# A nanobody against a Lautropia BamE domain protein

The surface this nanobody covers is a strand, the loop that follows it and a neighbouring helix on an outer membrane protein assembly factor BamE domain-containing protein from Lautropia. All structures and binding effects described here are computed, and none is measured.

Target sequence: MKSAKPSNTVSSQAFAPRSWRHRAWALLLAITPLGAACDFIAQKDLTPGQSTEADVRRWMGQPEMIWEESDGSRTLEYPRGPMGKETYFVTIGADGRYRRIEQVLTEENFRKVQPGMTRDQVRQILGKPGEISRFKRQNEEVWGWRYLEATQRTMFFYAHFDQDTGLLKRTDQMQDWKTSKH

Starting nanobody: EVQLVESGGGLVQPGGSLRLSCAASGRTSSIPDMAWFRQAPGQEREFVAGIRLRFGSTLYADSVRGRFTNSRDNSKNTLYLQMNSLRAEDTAVYYCAAKDSRIVLREFKAEKFDYWGQGTLVTVSS

Predicted complex (target, then binder):
Amino acid sequence: MKSAKPSNTVSSQAFAPRSWRHRAWALLLAITPLGAACDFIAQKDLTPGQSTEADVRRWMGQPEMIWEESDGSRTLEYPRGPMGKETYFVTIGADGRYRRIEQVLTEENFRKVQPGMTRDQVRQILGKPGEISRFKRQNEEVWGWRYLEATQRTMFFYAHFDQDTGLLKRTDQMQDWKTSKH
Amino acid sequence: EVQLVESGGGLVQPGGSLRLSCAASGRTSSIPDMAWFRQAPGQEREFVAGIRLRFGSTLYADSVRGRFTNSRDNSKNTLYLQMNSLRAEDTAVYYCAAKDSRIVLREFKAEKFDYWGQGTLVTVSS
């Protein structure tokens, strides 16, 4: 006789993907909410002018890319896509000390993304995209970032590059209809 | 250790073209950035063109944008500089440079590069 009751609050409500590839992403999705909580905790535990790059890495993990600025400071890129809705740039001064953290998926930054920009220029504004799609018929490579707008709706920002020139043609912003049906 | 060997320099008429090659050998797998610099007599080395190998983006000095094309053959560990519409002011020794670090440079300044080739002379003259 099993007296154990099923828990309705067990994290098993997560609907795992059916393939190993989807299960790997589902594991990343489960970690992603914890990663977002760790990012919030890291912001509270990191002290500008005192905390080090090692402290940032301890709380935020391995950066996707490290940019060295001309003044010797560093920008650490922390994308949380494809499932996360944030991308962080962390500034480390030339003295190796933490200066600030910025969430870069914002309307202000989206307005900076202009036709004629290279992939490199767009990456320097928004960080690594969460997804890259190629459309042979339109001769385009499209970069997508998932983000939250001010009203807490999940949105996508898309940058459409010409496949041959690598130059930005246009941008789009769209609501995530899948999230609105849940 | 990384070794860089440039080739393809020579004498060319104004308006002509040359293709420079930089063959890289040694421990090249961790190199995030490669670049071409040039130095005219009495001048500092100046940036010409660069490539960020981690995502294949290319950068150009304003003076060469639209005339020079930087590219790489990953299978041969070779960086190319196609120089078109050459002008007298393009006369210089051209150097290939590489950075041996996982850190990507925002700006390609000569003092940030670890490895340098011997250079190849390009002369643009009538």

Numbering runs sequentially along each chain, without an antibody scheme. The binder's CDR3 loop lies along the target strand, where its Val104 and Arg106 form backbone hydrogen bonds. In CDR2, Arg52 and Phe55 rest on the target's Trp67, and Arg52 forms a salt bridge with the target's Asp120.

Edits always name binder residues. Each variant is built on the best design so far, called the reference, and compared with it.

## CDR3 beside the target's Ser70 loop

Versus the starting reference, Glu107 to Gly with Glu111 to Ser is predicted to bind worse. Glu107 only grazes the target's Ser70, the glycine grazes its Glu68, and position 111 has no lasting contact in either form. The binder's Lys109 settles against Ser70, but Arg52 comes off the target's Trp67 and Ile103 off Glu68. Glycine may loosen the loop, though these edits cannot be judged separately.

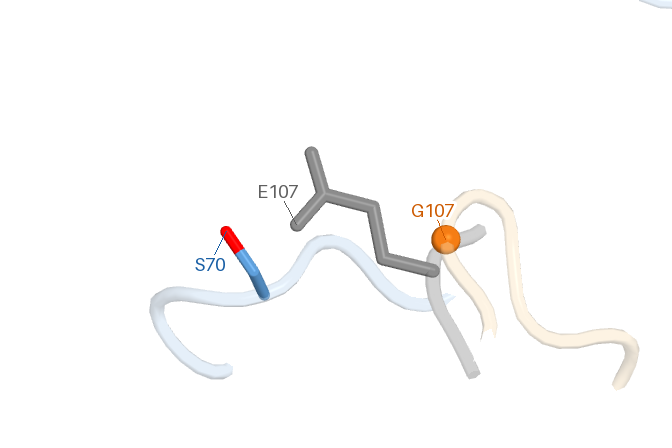
Glu107 to Gly near the target's Ser70, with the old side chain gray, the new one orange and target residues blue. Here and below, any dashes link polar atoms that lie close in one sampled model; only those that persist from model to model count as bonds in the text.

## The strand around the target's Trp67

With Ser57 to Arg, Val104 to Glu and Arg106 to Asn, the binder is expected to bind far less tightly. In the reference, Ser57 rests on the target's Asp120, Val104 on Met65 and Trp67, and Arg106 forms a salt bridge with Glu69. The variant has no reliable modelled placement, so its contacts are unknown. Plausibly, glutamate suits the nonpolar patch poorly, and asparagine cannot replace a long, positive side chain.

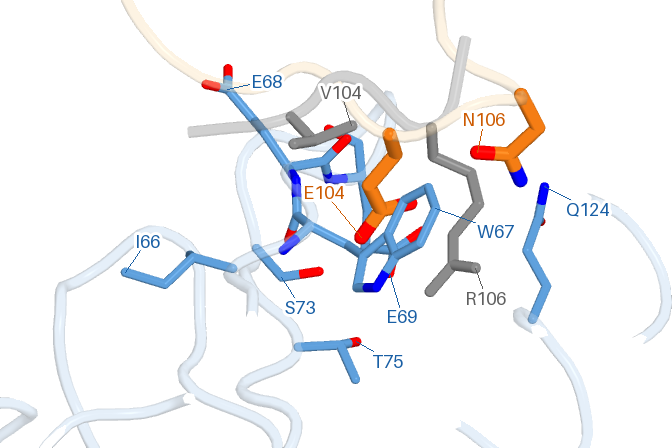
Arg106 to Asn and Val104 to Glu, laid onto the reference pose by the target's Trp67, Glu68, Glu69 and Gln124.

Consider Phe55 to Glu, Val104 to Met and Lys112 to His. Together they are predicted to hurt binding badly, leaving no convincing complex. Phe55 and Val104 normally cover the target's Met65 and Trp67, while Lys112 pairs with its Glu68. Trading an aromatic ring for a charge and weakening a salt bridge could both contribute.

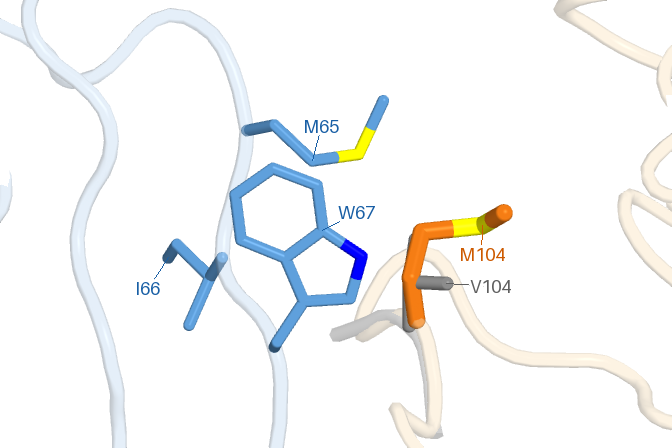
Val104 to Met beside the target's Met65, Ile66 and Trp67.

As I read the prediction, Arg52 to Leu, Val104 to Leu and Leu105 to Pro add up to a large loss for binding. The binder's position becomes uncertain. Leucine cannot reproduce the salt bridge from Arg52 to the target's Asp120. Proline, replacing a residue that lies against the target's Glu68, may also distort the backbone between the strand-pairing positions 104 and 106.

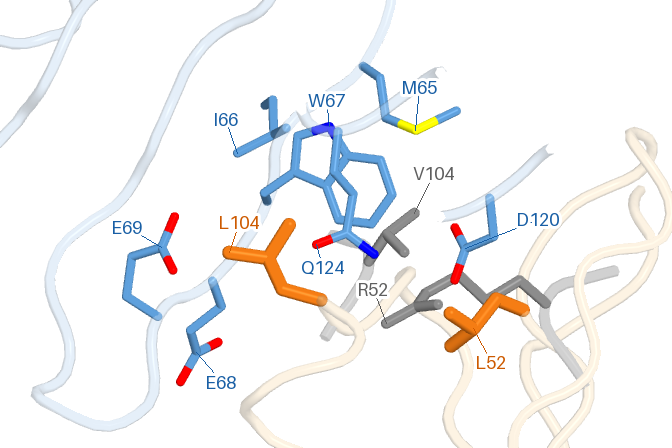
Val104 to Leu and Arg52 to Leu, laid onto the reference pose by the target's Met65, Trp67 and Asp120.

My read on Leu59 to Glu, Arg106 to His and Lys109 to Met is a steep drop in predicted affinity. No dependable binding geometry emerges. Leu59 and Lys109 only brush the target's Asp120 and Ser70, respectively, whereas Arg106 engages Trp67, Glu69 and Gln124. Losing that arginine is a likely cause, although a new acid near Asp120 could also be repelled.

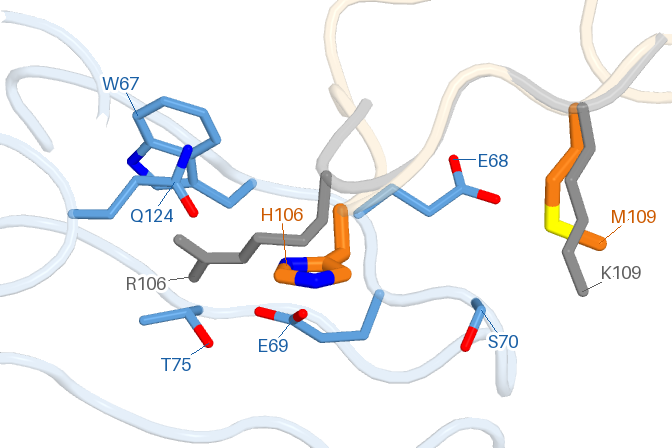
Arg106 to His and Lys109 to Met, laid onto the reference pose by the target's Trp67, Glu69, Ser70 and Gln124.

## CDR3 from the target's Arg57 to Gln124

Once Arg102 to Glu and Leu105 to Met are introduced, the modelled interaction strengthens, and this variant becomes the reference. Arg102 has no lasting contact, but Glu102 forms a salt bridge with the target's Arg57 and lies against Ile66, despite the like charge of its Glu53 nearby. Met105 touches the target's Glu68 more lightly than leucine does, and the binder's Arg106 exchanges its backbone bond to Glu68 for one to Gln124. The new charge pair seems the likelier source of the gain.

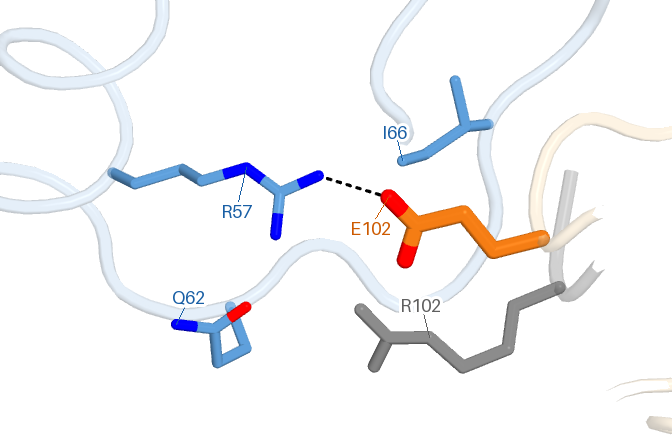
Arg102 to Glu near the target's Arg57, Gln62 and Ile66.

Versus this reference, Leu59 to His with Arg106 to Tyr is predicted to bind far worse. Leu59 now rests on the target's Asp120, and Arg106 still links Trp67, Glu69 and Gln124. The variant finds no credible placement. Tyrosine has bulk and can hydrogen-bond, but it lacks the charge to pair with Glu69, which may be part of the trouble.

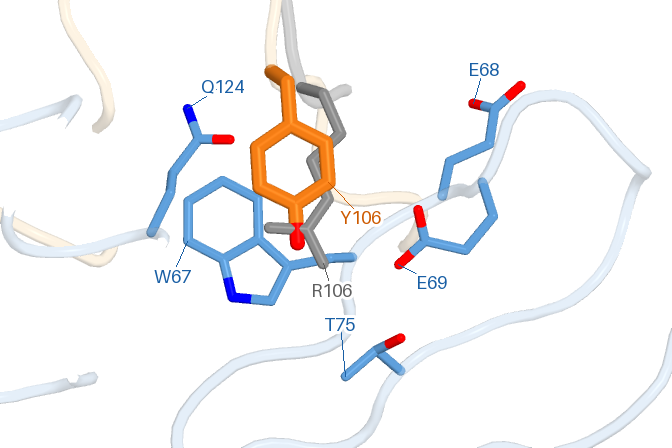
Arg106 to Tyr, laid onto the reference pose by the target's Trp67, Glu69 and Gln124.

With Leu59 to Ile, Ile103 to Thr and Val104 to Thr, the binder is expected to bind more tightly, and all three edits carry forward. Ile59 keeps the contact with the target's Asp120. Thr103 stays on the target's Ile66, leaves Arg74 and hydrogen-bonds to Glu68, where isoleucine only packs. Thr104, shaped much like valine, preserves both the packing and the backbone pairing. A hydroxyl facing the acidic Glu68 is a reasonable explanation, though it is not tested alone.

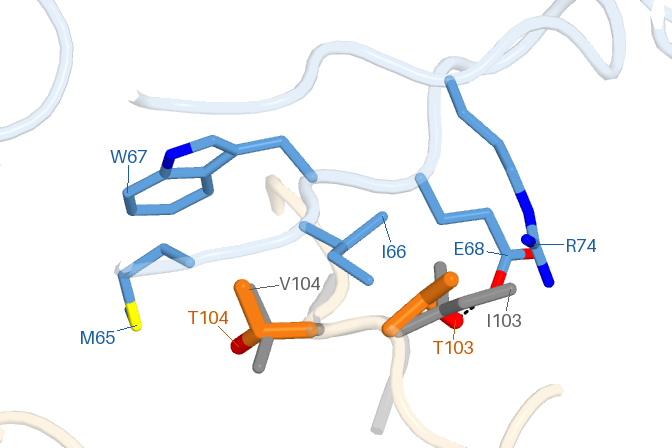
Val104 to Thr and Ile103 to Thr along the target's Met65, Ile66, Trp67, Glu68 and Arg74.

## CDR2 and the target's Asp120 helix

Take Phe55 to Leu, Glu102 to Gly and Arg106 to Lys. They are predicted to hurt binding severely, and the complex can no longer be modelled with confidence. In the current reference, Phe55 sits against the target's Arg123, Pro129 and Trp143. Leucine offers less surface there, glycine cannot pair with the target's Arg57, and lysine keeps arginine's charge without its broad hydrogen-bonding group. Any of these could matter.

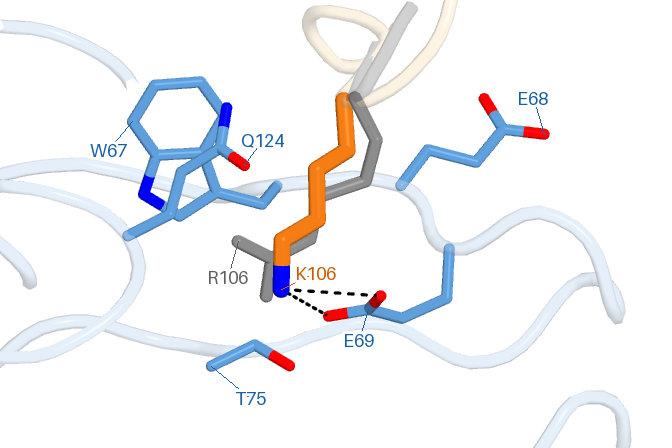
Arg106 to Lys beside the target's Trp67, Glu69 and Gln124.

The way I see it, Arg52 to Tyr with Phe55 to Leu is a large predicted loss for binding. Tyr52 still touches the target's Trp67 and Asp120, but the salt bridge is gone. Leu55 keeps contact with the target's Arg123 and shifts from Pro129 and Trp143 toward Met65 and Asp120. The binder's Ser57 and Ile59 lose their hold on Asp120 too, suggesting that CDR2 fits less well as a whole.

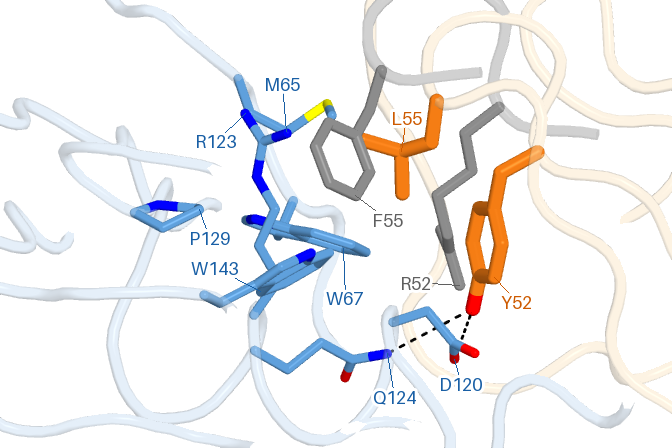
Phe55 to Leu and Arg52 to Tyr among the target's Met65, Trp67, Asp120, Arg123 and Trp143.

## The strand pairing and its flanks

My read on Lys99 to Gln, Thr103 to Ala and Thr104 to Asn is no real difference in predicted affinity, so the reference stays. The salt bridge from Lys99 and the hydrogen bond from Thr103, both to the target's Glu68, disappear, as does the bond from Ser57 to its Asp120. Yet Ala103 still packs against the strand, and Asn104 keeps the backbone bonds to the target's Ile66 and Glu68. The lost bonds appear dispensable here, which tempers the case for the Thr103 hydroxyl.

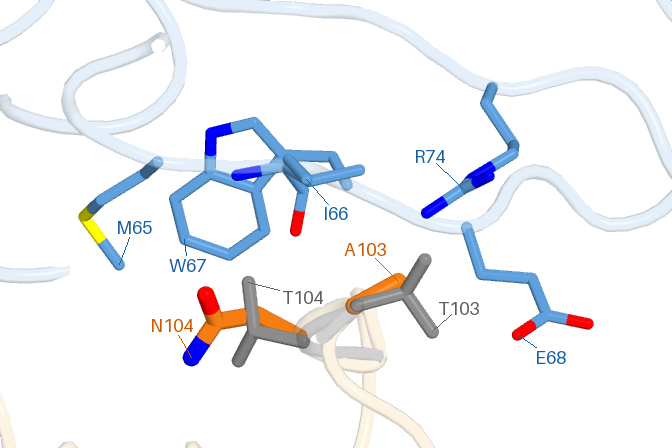
Thr104 to Asn and Thr103 to Ala along the target's Met65, Ile66, Trp67 and Glu68.

Once Ile59 to Asp, Thr104 to Trp and Arg106 to Met are introduced, the computed interaction weakens sharply, with no trustworthy arrangement of the two chains. Aspartate would bring a like charge to the target's Asp120, and methionine cannot form the salt bridge to its Glu69. Tryptophan may also crowd the space by Met65 and Trp67 that threonine occupies.

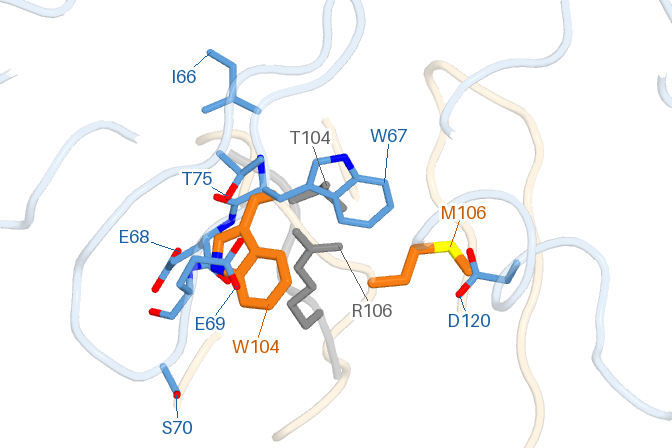
Thr104 to Trp and Arg106 to Met, laid onto the reference pose by the target's Ile66, Trp67, Glu68 and Glu69.

Versus the reference, Glu102 to Val, Thr103 to Ile and Thr104 to Val together are predicted to bind far worse. Val104 keeps the strand pairing, while Ile103 packs against the target's Glu68 and Arg74 without the hydrogen bond. Val102 makes no lasting contact, so the bridge to the target's Arg57 is lost, and the binder's Phe55 leaves Trp143. Since Ile103 and Val104 both occur in earlier references, I suspect position 102 most.

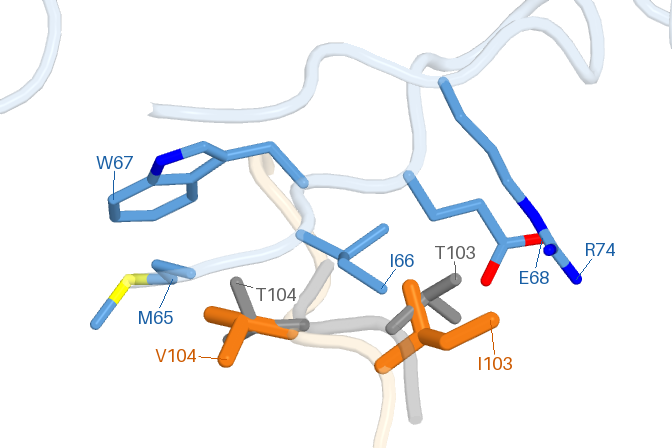
Thr104 to Val and Thr103 to Ile beside the target's Ile66, Trp67, Glu68 and Arg74.

With Phe55 to Asp, Arg106 to Asn and Lys112 to Tyr, the binder is expected to bind much less tightly, and its placement is unresolved. The edits remove the ring that meets the target's Trp143 and the positive charges that pair with its Glu69 and Glu68. Such an acidic stretch probably suits a less positive binder poorly.

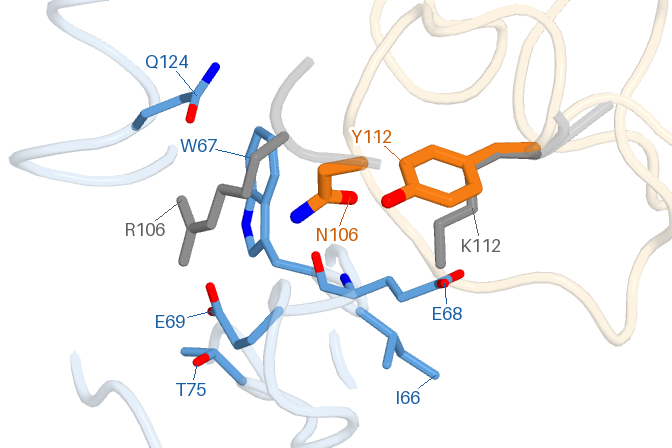
Arg106 to Asn and Lys112 to Tyr, laid onto the reference pose by the target's Trp67, Glu68, Glu69 and Gln124.

## CDR1 and the contacts at the target's Glu68 and Asp120

Now consider Pro32 to Asn, Ile59 to Leu and Met105 to Leu. They are predicted to help binding, and all are kept. Leu59 rests on the target's Asp120 as isoleucine does, while Leu105 sits more firmly on Glu68 than methionine. The binder's Arg106 regains its backbone bond to Glu68 and gives up the one to Gln124, and Lys112 loses its salt bridge. Restored strand pairing may explain the gain. Position 32 has no lasting contact in either form, so the contacts reveal no role for it.

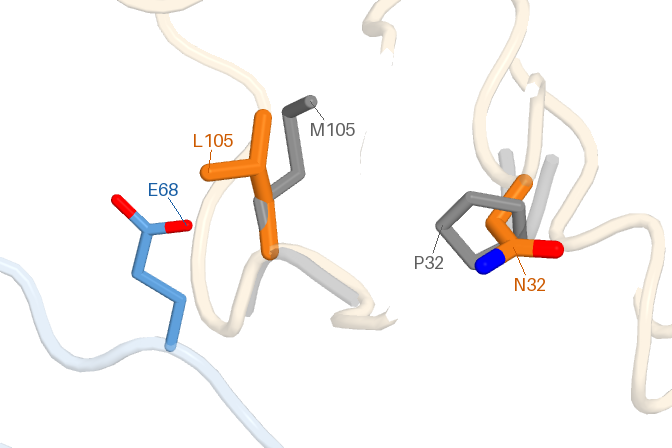
Met105 to Leu and Pro32 to Asn, shown with the target's Glu68.

## The whole interface

This last variant is the best design overall, with a confidently modelled interface and far better predicted binding than the start. It differs from the start at Asn32, Glu102, Thr103 and Thr104.

Final nanobody: EVQLVESGGGLVQPGGSLRLSCAASGRTSSINDMAWFRQAPGQEREFVAGIRLRFGSTLYADSVRGRFTNSRDNSKNTLYLQMNSLRAEDTAVYYCAAKDSETTLREFKAEKFDYWGQGTLVTVSS

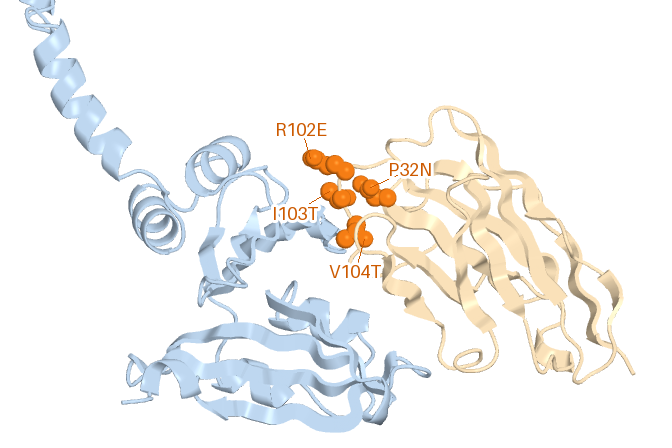
The final complex, with the target pale blue, the binder pale orange and side chains that differ from the start shown as orange spheres.

The predictions favor a CDR3 whose backbone pairs with the target's Ile66 and Glu68. Binder position 104 accepts compact valine, threonine or asparagine, while larger residues appear only in variants with large losses. Threonine at 103 and leucine at 105 suit the strand. At either end, the models favor Glu102 facing the target's Arg57 and Arg74, and Arg106 lying over Trp67 to reach Glu69 and Gln124.

In CDR2, they favor Arg52 paired with the target's Asp120, serine at 57 and an aliphatic residue at 59 beside it, and the ring of Phe55 against the target's Met65, Arg123 and Trp143.

The changes to avoid, on these predictions, are acids near the target's Asp120, bulk at binder position 104, proline at 105, and replacement of Arg52, Phe55, Glu102 or Arg106. Every variant that replaces one of those four fares far worse in the models, though each carries other edits that may share the blame.